Mutating a minibinder against the Hahella chaperone Tir

This site on the molecular chaperone Tir, from Hahella, posed a mixed chemical problem. It combined a sheet bearing aromatic rings with a helix bearing aliphatic side chains, and charged groups lay among both. A binder had to cover greasy surface while compensating any polar groups that it stripped of water.

The target sequence was: MSTTLNRLMAEFAEKYGSSNPELTQEGCFEWHVDGRPVRFFESTGNVYMDAGLRKLPEDKQDRGDCIKIALQASLANADSYADSLYIEVADDTLCLYRCVPAASLSLHEFEGVFESFMHSLECLGELTGATTSYGSRGPQAMLPYGRL

The starting minibinder, 78 residues long, was: MEVEIRPLYDEVPGYAHEVVVRQDGRTRRLRLHYLDEDDRNRPESDNPDDVMRATYDADNGKLVIRLPDGSVFEFALQ

Co-folded model of the target and the binder:
């Protein structure tokens, strides 16, 4: 059960003296940053971080504008890390995830990737109007490590 | 400006495409991923119409993104 993510979470908690996030049965960790749940898991040799940006508007024009803004901004800022933008259909939520190779991933590198990911979330959230809700991604819309 | 759209089927779960834009020594990358409740276990369909799709219209300098619900978005690349 020695995985890269388990090691990183332990090192993070030790370095910052914080409560360890709980490893779920699904092998996921959840961390709340400024009210936004961010989920971490490891699969197929990669460490993933995943978060909801906002629930999409029901109005077709507003929805289209929101998606267009997110795509345009993601492309404009995609120099360092490839973000994956997706729509979680079950709860109609615009989401972002990122992955990095797990092999030899240090805490320092992980922190840098995570900080960059949180910056992307903040920027995209502001541009898309995510002021009050990050979307309840619904029971089946949650990645396997989210709270239901 | 060079624009490449490549599939990521072997690199990430599900149907995903990477849009790569190379301009003036700068490389920009965006991954486009179709994700439904089955994506956590990879969609079983190989039908391209079931995924978010990107194409580049070089004559007009536009990136075109199509969603599975039929929505189409066009972006002028800068």
């Amino acid at each position: 059960m020695s995985t890269t993510l388990n090691r990183l979470m332990a090192e993070f908690a030790e370095k910052y003296g914080s409560s360890n996030p709980e490893l779920t049965q699904e092998g996921c960790f959840e961390w709340h940053v400024d009210g936004r749940p961010v989920r971490f898991f490891e699969s197929t040799g990669n460490v993933y971080m995943d978060a909801g940006l906002r629930k999409l508007p029901e109005d077709k024009q507003d929805r289209g504008d929101c998606i267009k803004i997110a795509l345009q901004a993601s492309l404009a800022n995609a120099d360092s890390y490839a973000d994956s933008l997706y729509i979680e259909v079950a709860d109609d939520t615009l989401c972002l995830y990122r992955c990095v190779p797990a092999a030899s991933l240090s805490l320092h590198e992980f922190e840098g990737v995570f900080e960059s990911f949180m910056h992307s979330l903040e920027c995209l959230g502001e541009l898309t109007g995510a002021t009050t809700s990050y979307g309840s991604r619904g029971p089946q819309a949650m990645l396997p490590y989210g709270r239901l | 400006m060079e624009v490449e759209i490549r599939p990521l089927y072997d690199e990430v779960p599900g149907y995903a495409h990477e849009v790569v834009v190379r301009q003036d020594g700068r490389t920009r990358r965006l991954r486009l991923h179709y994700l439904d409740e089955d994506d956590r276990n990879r969609p079983e369909s190989d039908n391209p119409d079931d995924v978010m799709r990107a194409t580049y219209d070089a004559d007009n300098g536009k990136l075109v993104i199509r969603l599975p619900d039929g929505s189409v978005f066009e972006f002028a690349l800068q």

All structures and binding effects described here were computed, and none is an experimental finding. Each mutant was made from the best design so far, the incumbent, and compared with it. Mutations always refer to binder residues.

With the starting design as the baseline, Leu32→Val, Leu35→Asn and Asp69→Pro lowered predicted affinity. In the binder's third strand, Leu32 had grazed target Leu71 and Leu85, and Leu35 had rested on target Tyr86. Asp69, in a loop, had brushed target Arg63. The mutant could not be placed reliably on the target, so lost hydrophobic contact was only a possible cause. It was discarded.

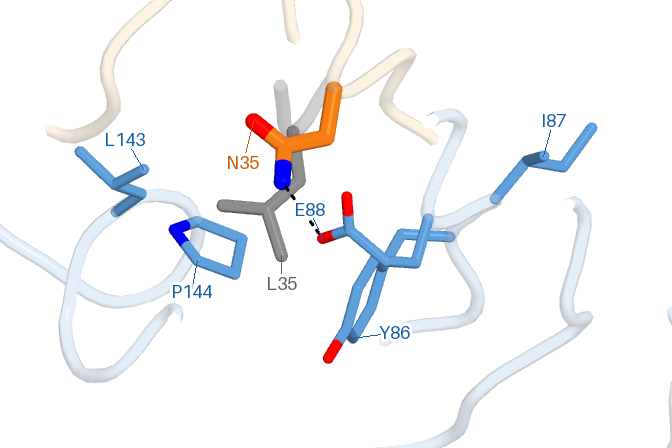
Leu35→Asn is shown near target Tyr86, Ile87 and Glu88, with the old side chain gray, the new one orange and target residues blue. Dashes in these pictures mark polar contacts in a single prediction; only those that persist from model to model count as bonds in the text.

In the Arg29→Tyr, Leu32→Glu and Glu74→Arg mutant, the binder's modelled hold was weaker, and the starting design stayed. All three original residues had made only glancing contacts, and the new binding geometry was uncertain. A carboxylate facing target Leu71 and Leu85 would plausibly be costly to bury.

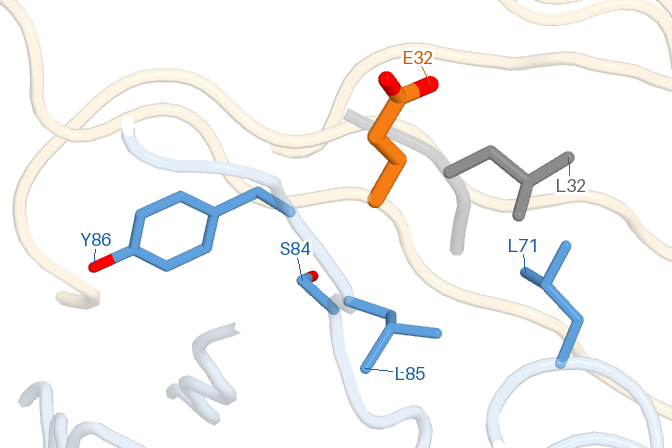
Leu32→Glu is laid onto the earlier design's pose beside target Leu71, Ser84, Leu85 and Tyr86.

Versus the incumbent, the Pro13→Ala, Leu30→Phe and Leu32→Glu mutant was predicted to be the weaker binder and was dropped. Pro13 had skimmed target Tyr48, while Leu30 had lain against target Ser74 and Leu75. Again no dependable pose emerged. The recurring glutamate was a suspect, but its effect could not be separated from the others.

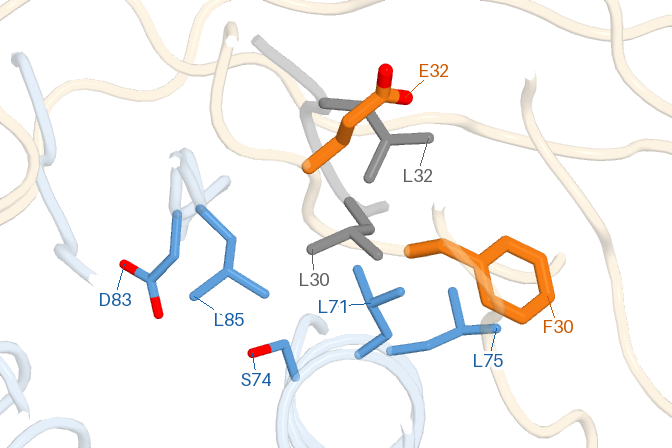
Leu30→Phe and Leu32→Glu are overlaid on the earlier pose near target Leu71, Ser74, Leu75 and Leu85.

Computed engagement of the target by the Leu30→Phe, Arg40→Lys and Glu74→Leu mutant waned, leaving the incumbent in place. Arg40 had formed a salt bridge with target Glu88, and Glu74 had just reached target Lys68. Phenylalanine may have crowded the target helix, or the shorter lysine may have paired less well, but there was no trustworthy pose to check.

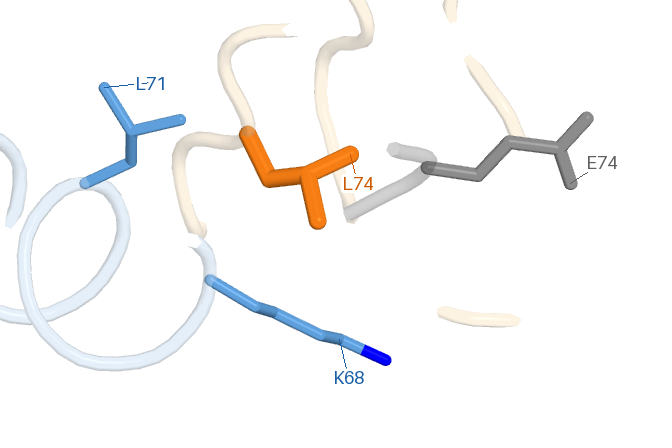
Glu74→Leu is placed on the earlier pose beside target Lys68 and Leu71.

The mutant carrying Pro13→Tyr, Ala58→Pro and Lys62→Arg was predicted to bind far more strongly and became the incumbent. Where proline had hardly reached the target, Tyr13 nestled among target Phe41, Tyr48, Tyr86 and Tyr97 and hydrogen-bonded to target Asp50. Tyrosine suits such a patch because its ring covers aromatic surface while its hydroxyl satisfies a carboxylate. Nearby, binder Asp10 gained a hydrogen bond to target Tyr48 and binder Val12 met target Phe41, although some packing elsewhere was lost. Positions 58 and 62 made no lasting contact, so Tyr13 was the likeliest cause, though it was not tested alone.

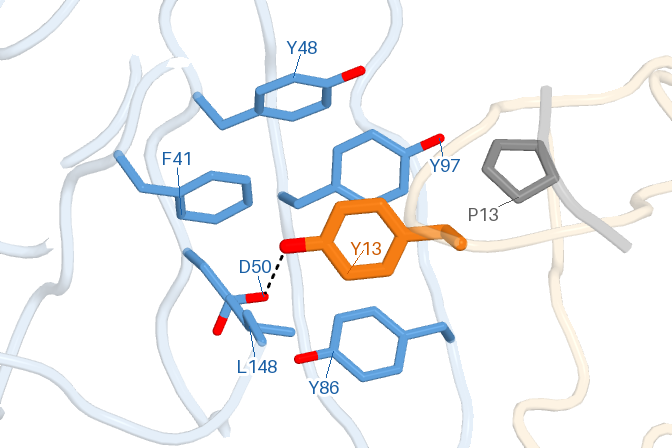
Pro13→Tyr is shown among target Phe41, Tyr48, Asp50, Tyr86 and Tyr97, with the old binder laid onto the new pose.

Swapped into the incumbent, Asp50→Ser boosted predicted binding and was kept. This binder loop residue, distinct from target Asp50, had no persistent contact before or after, so the contacts did not explain the gain.

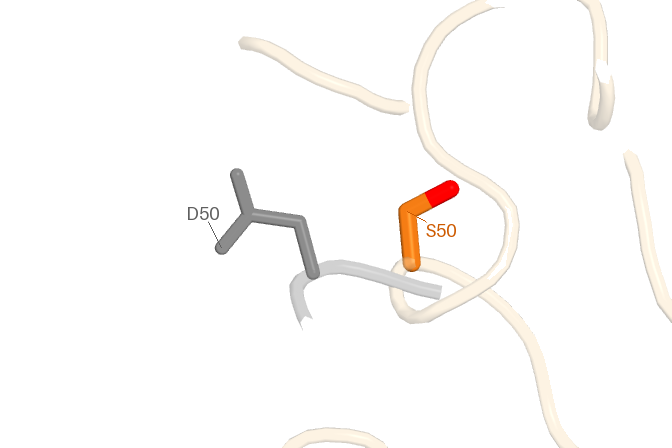
Asp50→Ser is shown with no target residue close enough to be drawn.

Relative to the incumbent, Glu11→Pro, Gln23→Arg and Ser45→Asp kept predicted affinity near baseline and were not adopted. Proline gave up the glutamate's hydrogen bond to target Thr44 but still leaned on that residue, while the other positions stayed out of contact. The bond therefore seemed dispensable.

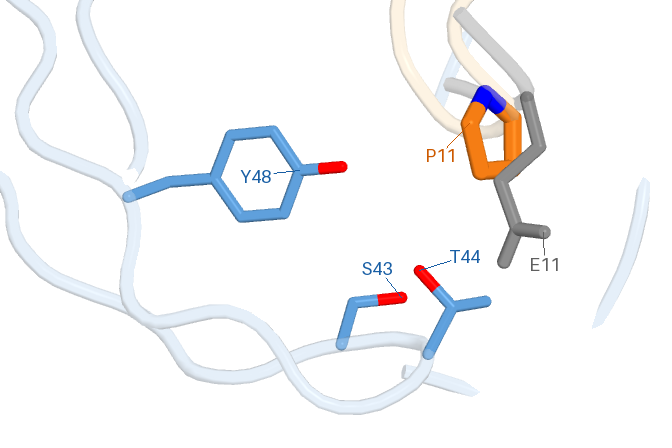
Glu11→Pro is shown beside target Ser43, Thr44 and Tyr48.

In the Glu11→Leu, Tyr13→Lys and Phe73→Leu mutant, the modelled hold was far weaker, and the incumbent stood. Lys13 formed a salt bridge with target Asp50 and a hydrogen bond to target Tyr86, but no longer covered target Phe41 and Tyr48. Leu73 lost the phenylalanine's contact with target Leu71, and Leu11 lost the bond to target Thr44. New polar contacts apparently could not repay the loss of aromatic packing.

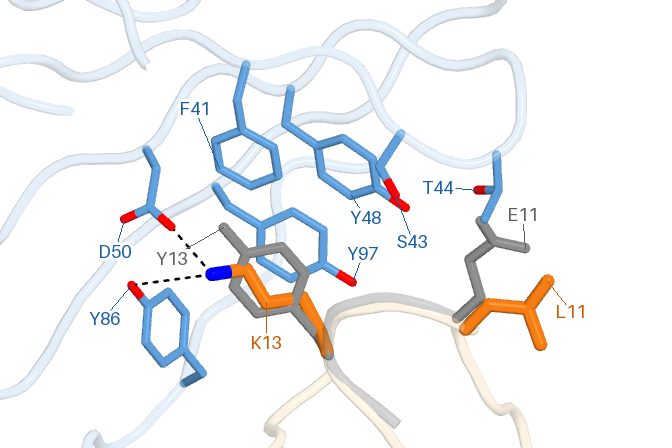
Tyr13→Lys and Glu11→Leu are shown with target Phe41, Thr44, Tyr48, Asp50, Tyr86 and Tyr97.

Against the incumbent, the Val21→Thr, Arg29→Leu and Arg31→Lys mutant was expected to be a far weaker binder and was set aside. Lys31 preserved backbone pairing with target Leu85 but exchanged a hydrogen bond to the backbone of target Tyr81 for one to target Ser84. Position 29 also lost its packing against target Tyr81, and position 21 its faint contact with target Leu75. Releasing the target loop around Tyr81 may have contributed.

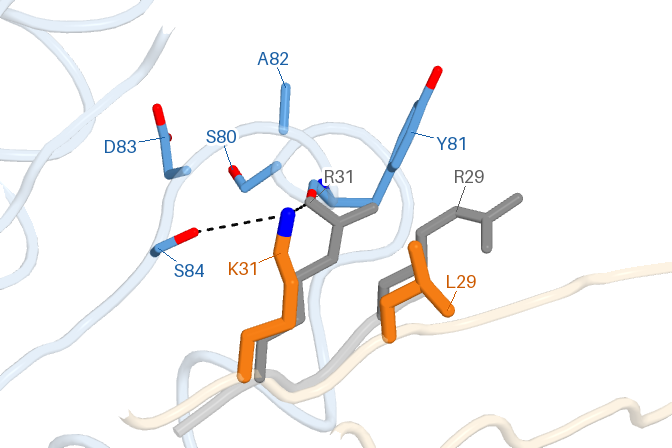
Arg31→Lys and Arg29→Leu are shown along target residues Ser80 to Ser84.

Predicted engagement by the Asp10→Val, Arg28→Val and Arg31→Gln mutant declined, so it was not retained. Val10 lost the hydrogen bond to target Tyr48 and the contact with target Tyr97, and Gln31 made the same exchange as lysine had. Val28 still touched target Leu75 and added target Ala78. The extra nonpolar contact seemed insufficient to offset the lost hydrogen bonds.

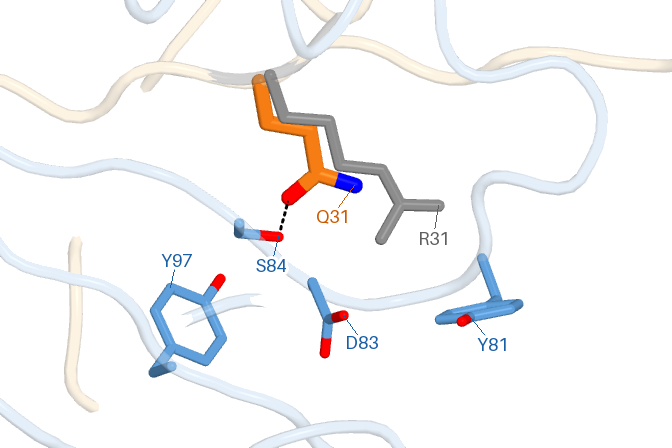
Arg31→Gln is shown with target Tyr81, Asp83, Ser84 and Tyr97.

The mutant combining Glu11→Pro, Ala16→Thr and Ser71→Glu was computed to bind more strongly and became the incumbent. Ser71 had scarcely reached target Arg63, whereas the longer, negative glutamate formed a salt bridge with it. Pro11 again rested on target Thr44, and Thr16 made no stable contact. Binder Arg31 gained a hydrogen bond to target Ser84, and binder Leu32 met target Ile87. Since Pro11 had already appeared in a neutral mutant, the salt bridge was an attractive but unproven explanation.

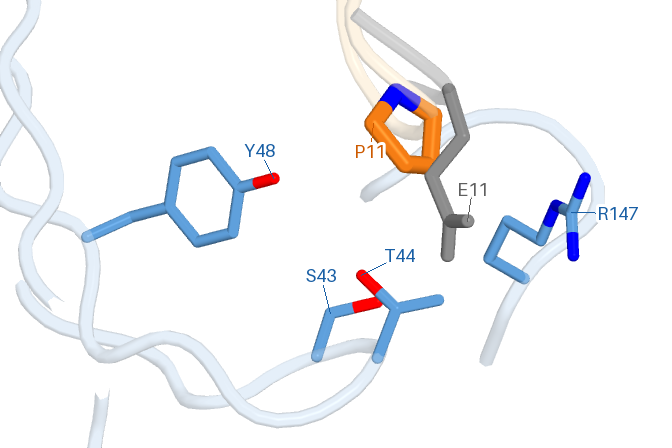
Glu11→Pro is shown near target Ser43, Thr44, Tyr48 and Arg147.

Introduced into the incumbent, Tyr9→Asn, Arg29→Lys and Tyr34→Thr impaired predicted binding and were rejected. Tyr34 had covered target Ile87 and Val89, which the small threonine only grazed, and binder Arg31 lost its bond to target Ser84. With position 9 out of contact and position 29 marginal, uncovering this hydrophobic patch was the simplest interpretation.

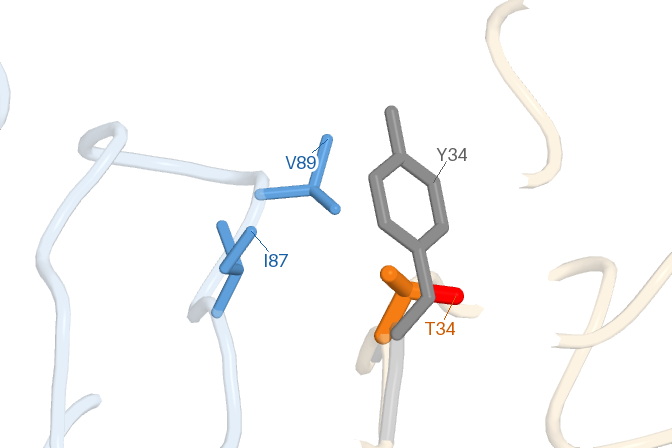
Tyr34→Thr is shown against target Ile87 and Val89.

With the incumbent as the baseline, Leu67→Lys, Phe73→Trp and Glu74→Asp sharply lowered predicted affinity and were discarded. Lys67 abandoned target Ile67, Trp73 lost target Gly64, and Asp74 lost a backbone hydrogen bond to target Lys68. The binder shifted, forming new backbone bonds to target Asp79 and Asp83. Added charge and bulk probably fitted poorly against the helix.

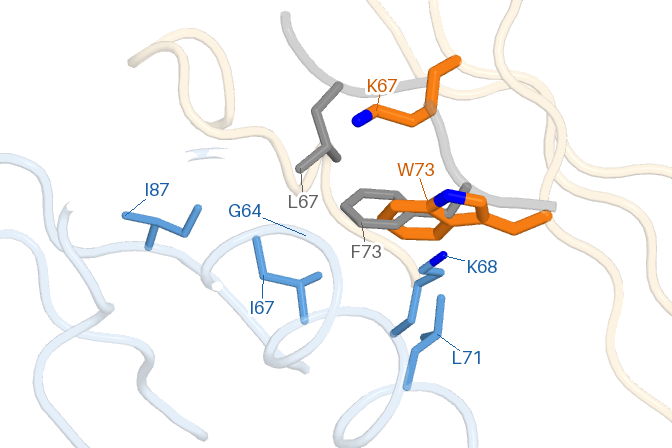
Phe73→Trp and Leu67→Lys are shown with target Gly64, Ile67, Lys68 and Leu71.

In the Leu30→Val, His33→Leu and Leu77→Phe mutant, the computed hold was much weaker, and the incumbent remained. Leu33 kept backbone pairing with target Leu85 and Ile87 but lost the histidine's packing and hydrogen bond with target Tyr97. Binder Glu74 also lost its bond to target Lys68. Val30 and Phe77 both lay against target Leu75, so suspicion fell mainly on removing the histidine's polar ring.

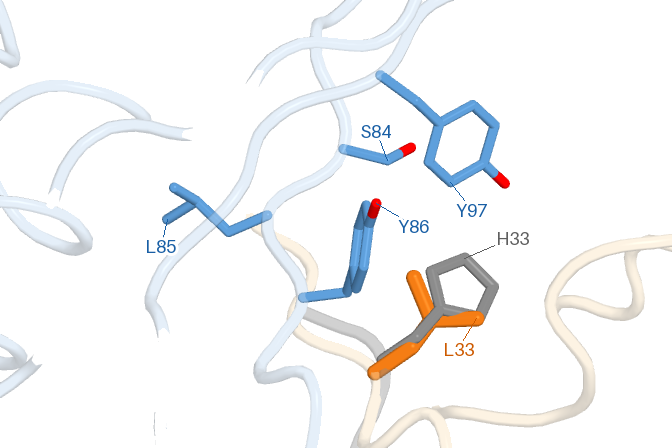
His33→Leu is shown beside target Ser84, Leu85, Tyr86 and Tyr97.

Versus the incumbent, the Arg28→Glu mutant was predicted to be about as good a binder and was not adopted. Both side chains rested on target Leu75, suggesting that their methylene groups made the contact and that charge mattered little.

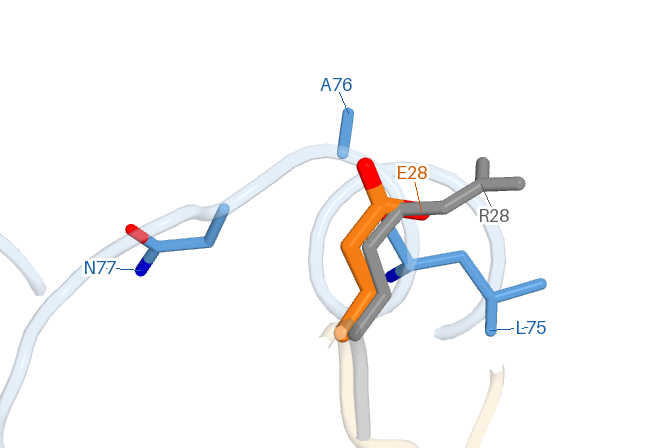
Arg28→Glu is shown near target Leu75, Ala76 and Asn77.

Modelled engagement by the Glu37→Met mutant persisted essentially unchanged, and the incumbent stayed. Methionine reached target Glu88 where glutamate had made no lasting contact, but a nonpolar group touching a charged residue presumably offered little.

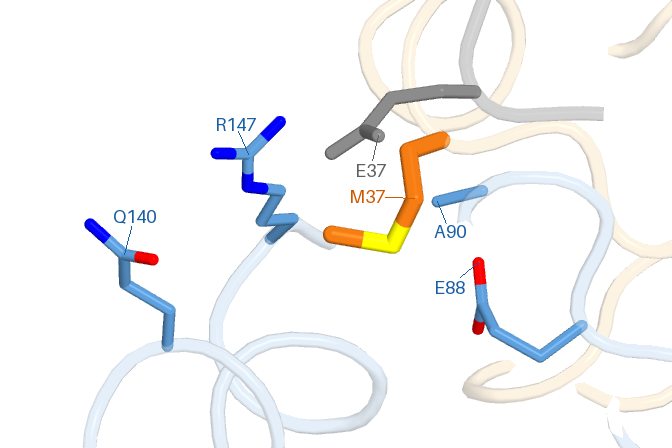
Glu37→Met is shown with target Glu88, Ala90, Gln140 and Arg147.

The best design overall carried Glu11→Pro, Pro13→Tyr, Ala16→Thr, Asp50→Ser, Ala58→Pro, Lys62→Arg and Ser71→Glu. It was predicted to bind far better than the start, through a confidently modelled interface.

Its sequence was: MEVEIRPLYDPVYGYTHEVVVRQDGRTRRLRLHYLDEDDRNRPESDNPDSVMRATYDPDNGRLVIRLPDGEVFEFALQ

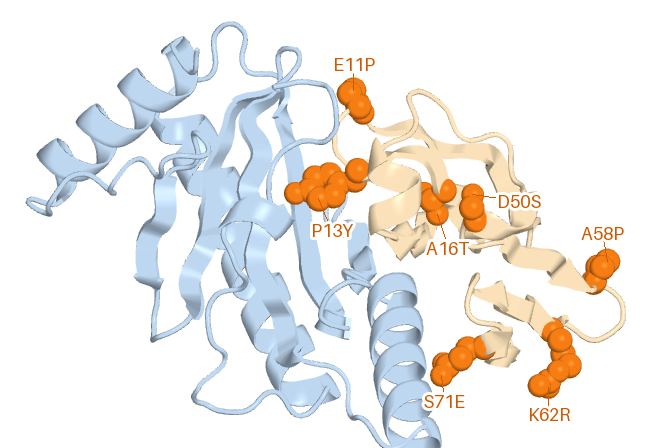
The whole final complex is shown with the target pale blue, the binder pale orange and side chains that differ from the start as orange spheres.

The predictions favored a binder strand whose residues 31, 33 and 35 paired with the backbone of target Leu85, Ile87 and Val89. Along that strand they favored arginine at 31, leucines at 30, 32 and 35, a hydrogen-bonding ring at 33 and a large aromatic at 34. The target's aromatic patch was best served by binder Tyr13, supported by Asp10, and its helix by the hydrophobic binder residues Leu67, Phe73 and Phe75. At the margins, binder Asp69 and Glu71 complemented target Arg63, and binder Arg40 complemented target Glu88.

The predictions disfavored mutants with charge at binder positions 13, 32 or 67, extra bulk at 30, a resized side chain at 73, or replacements for Arg31, His33 or Tyr34. Those changes always came with others, so each warning remained an inference.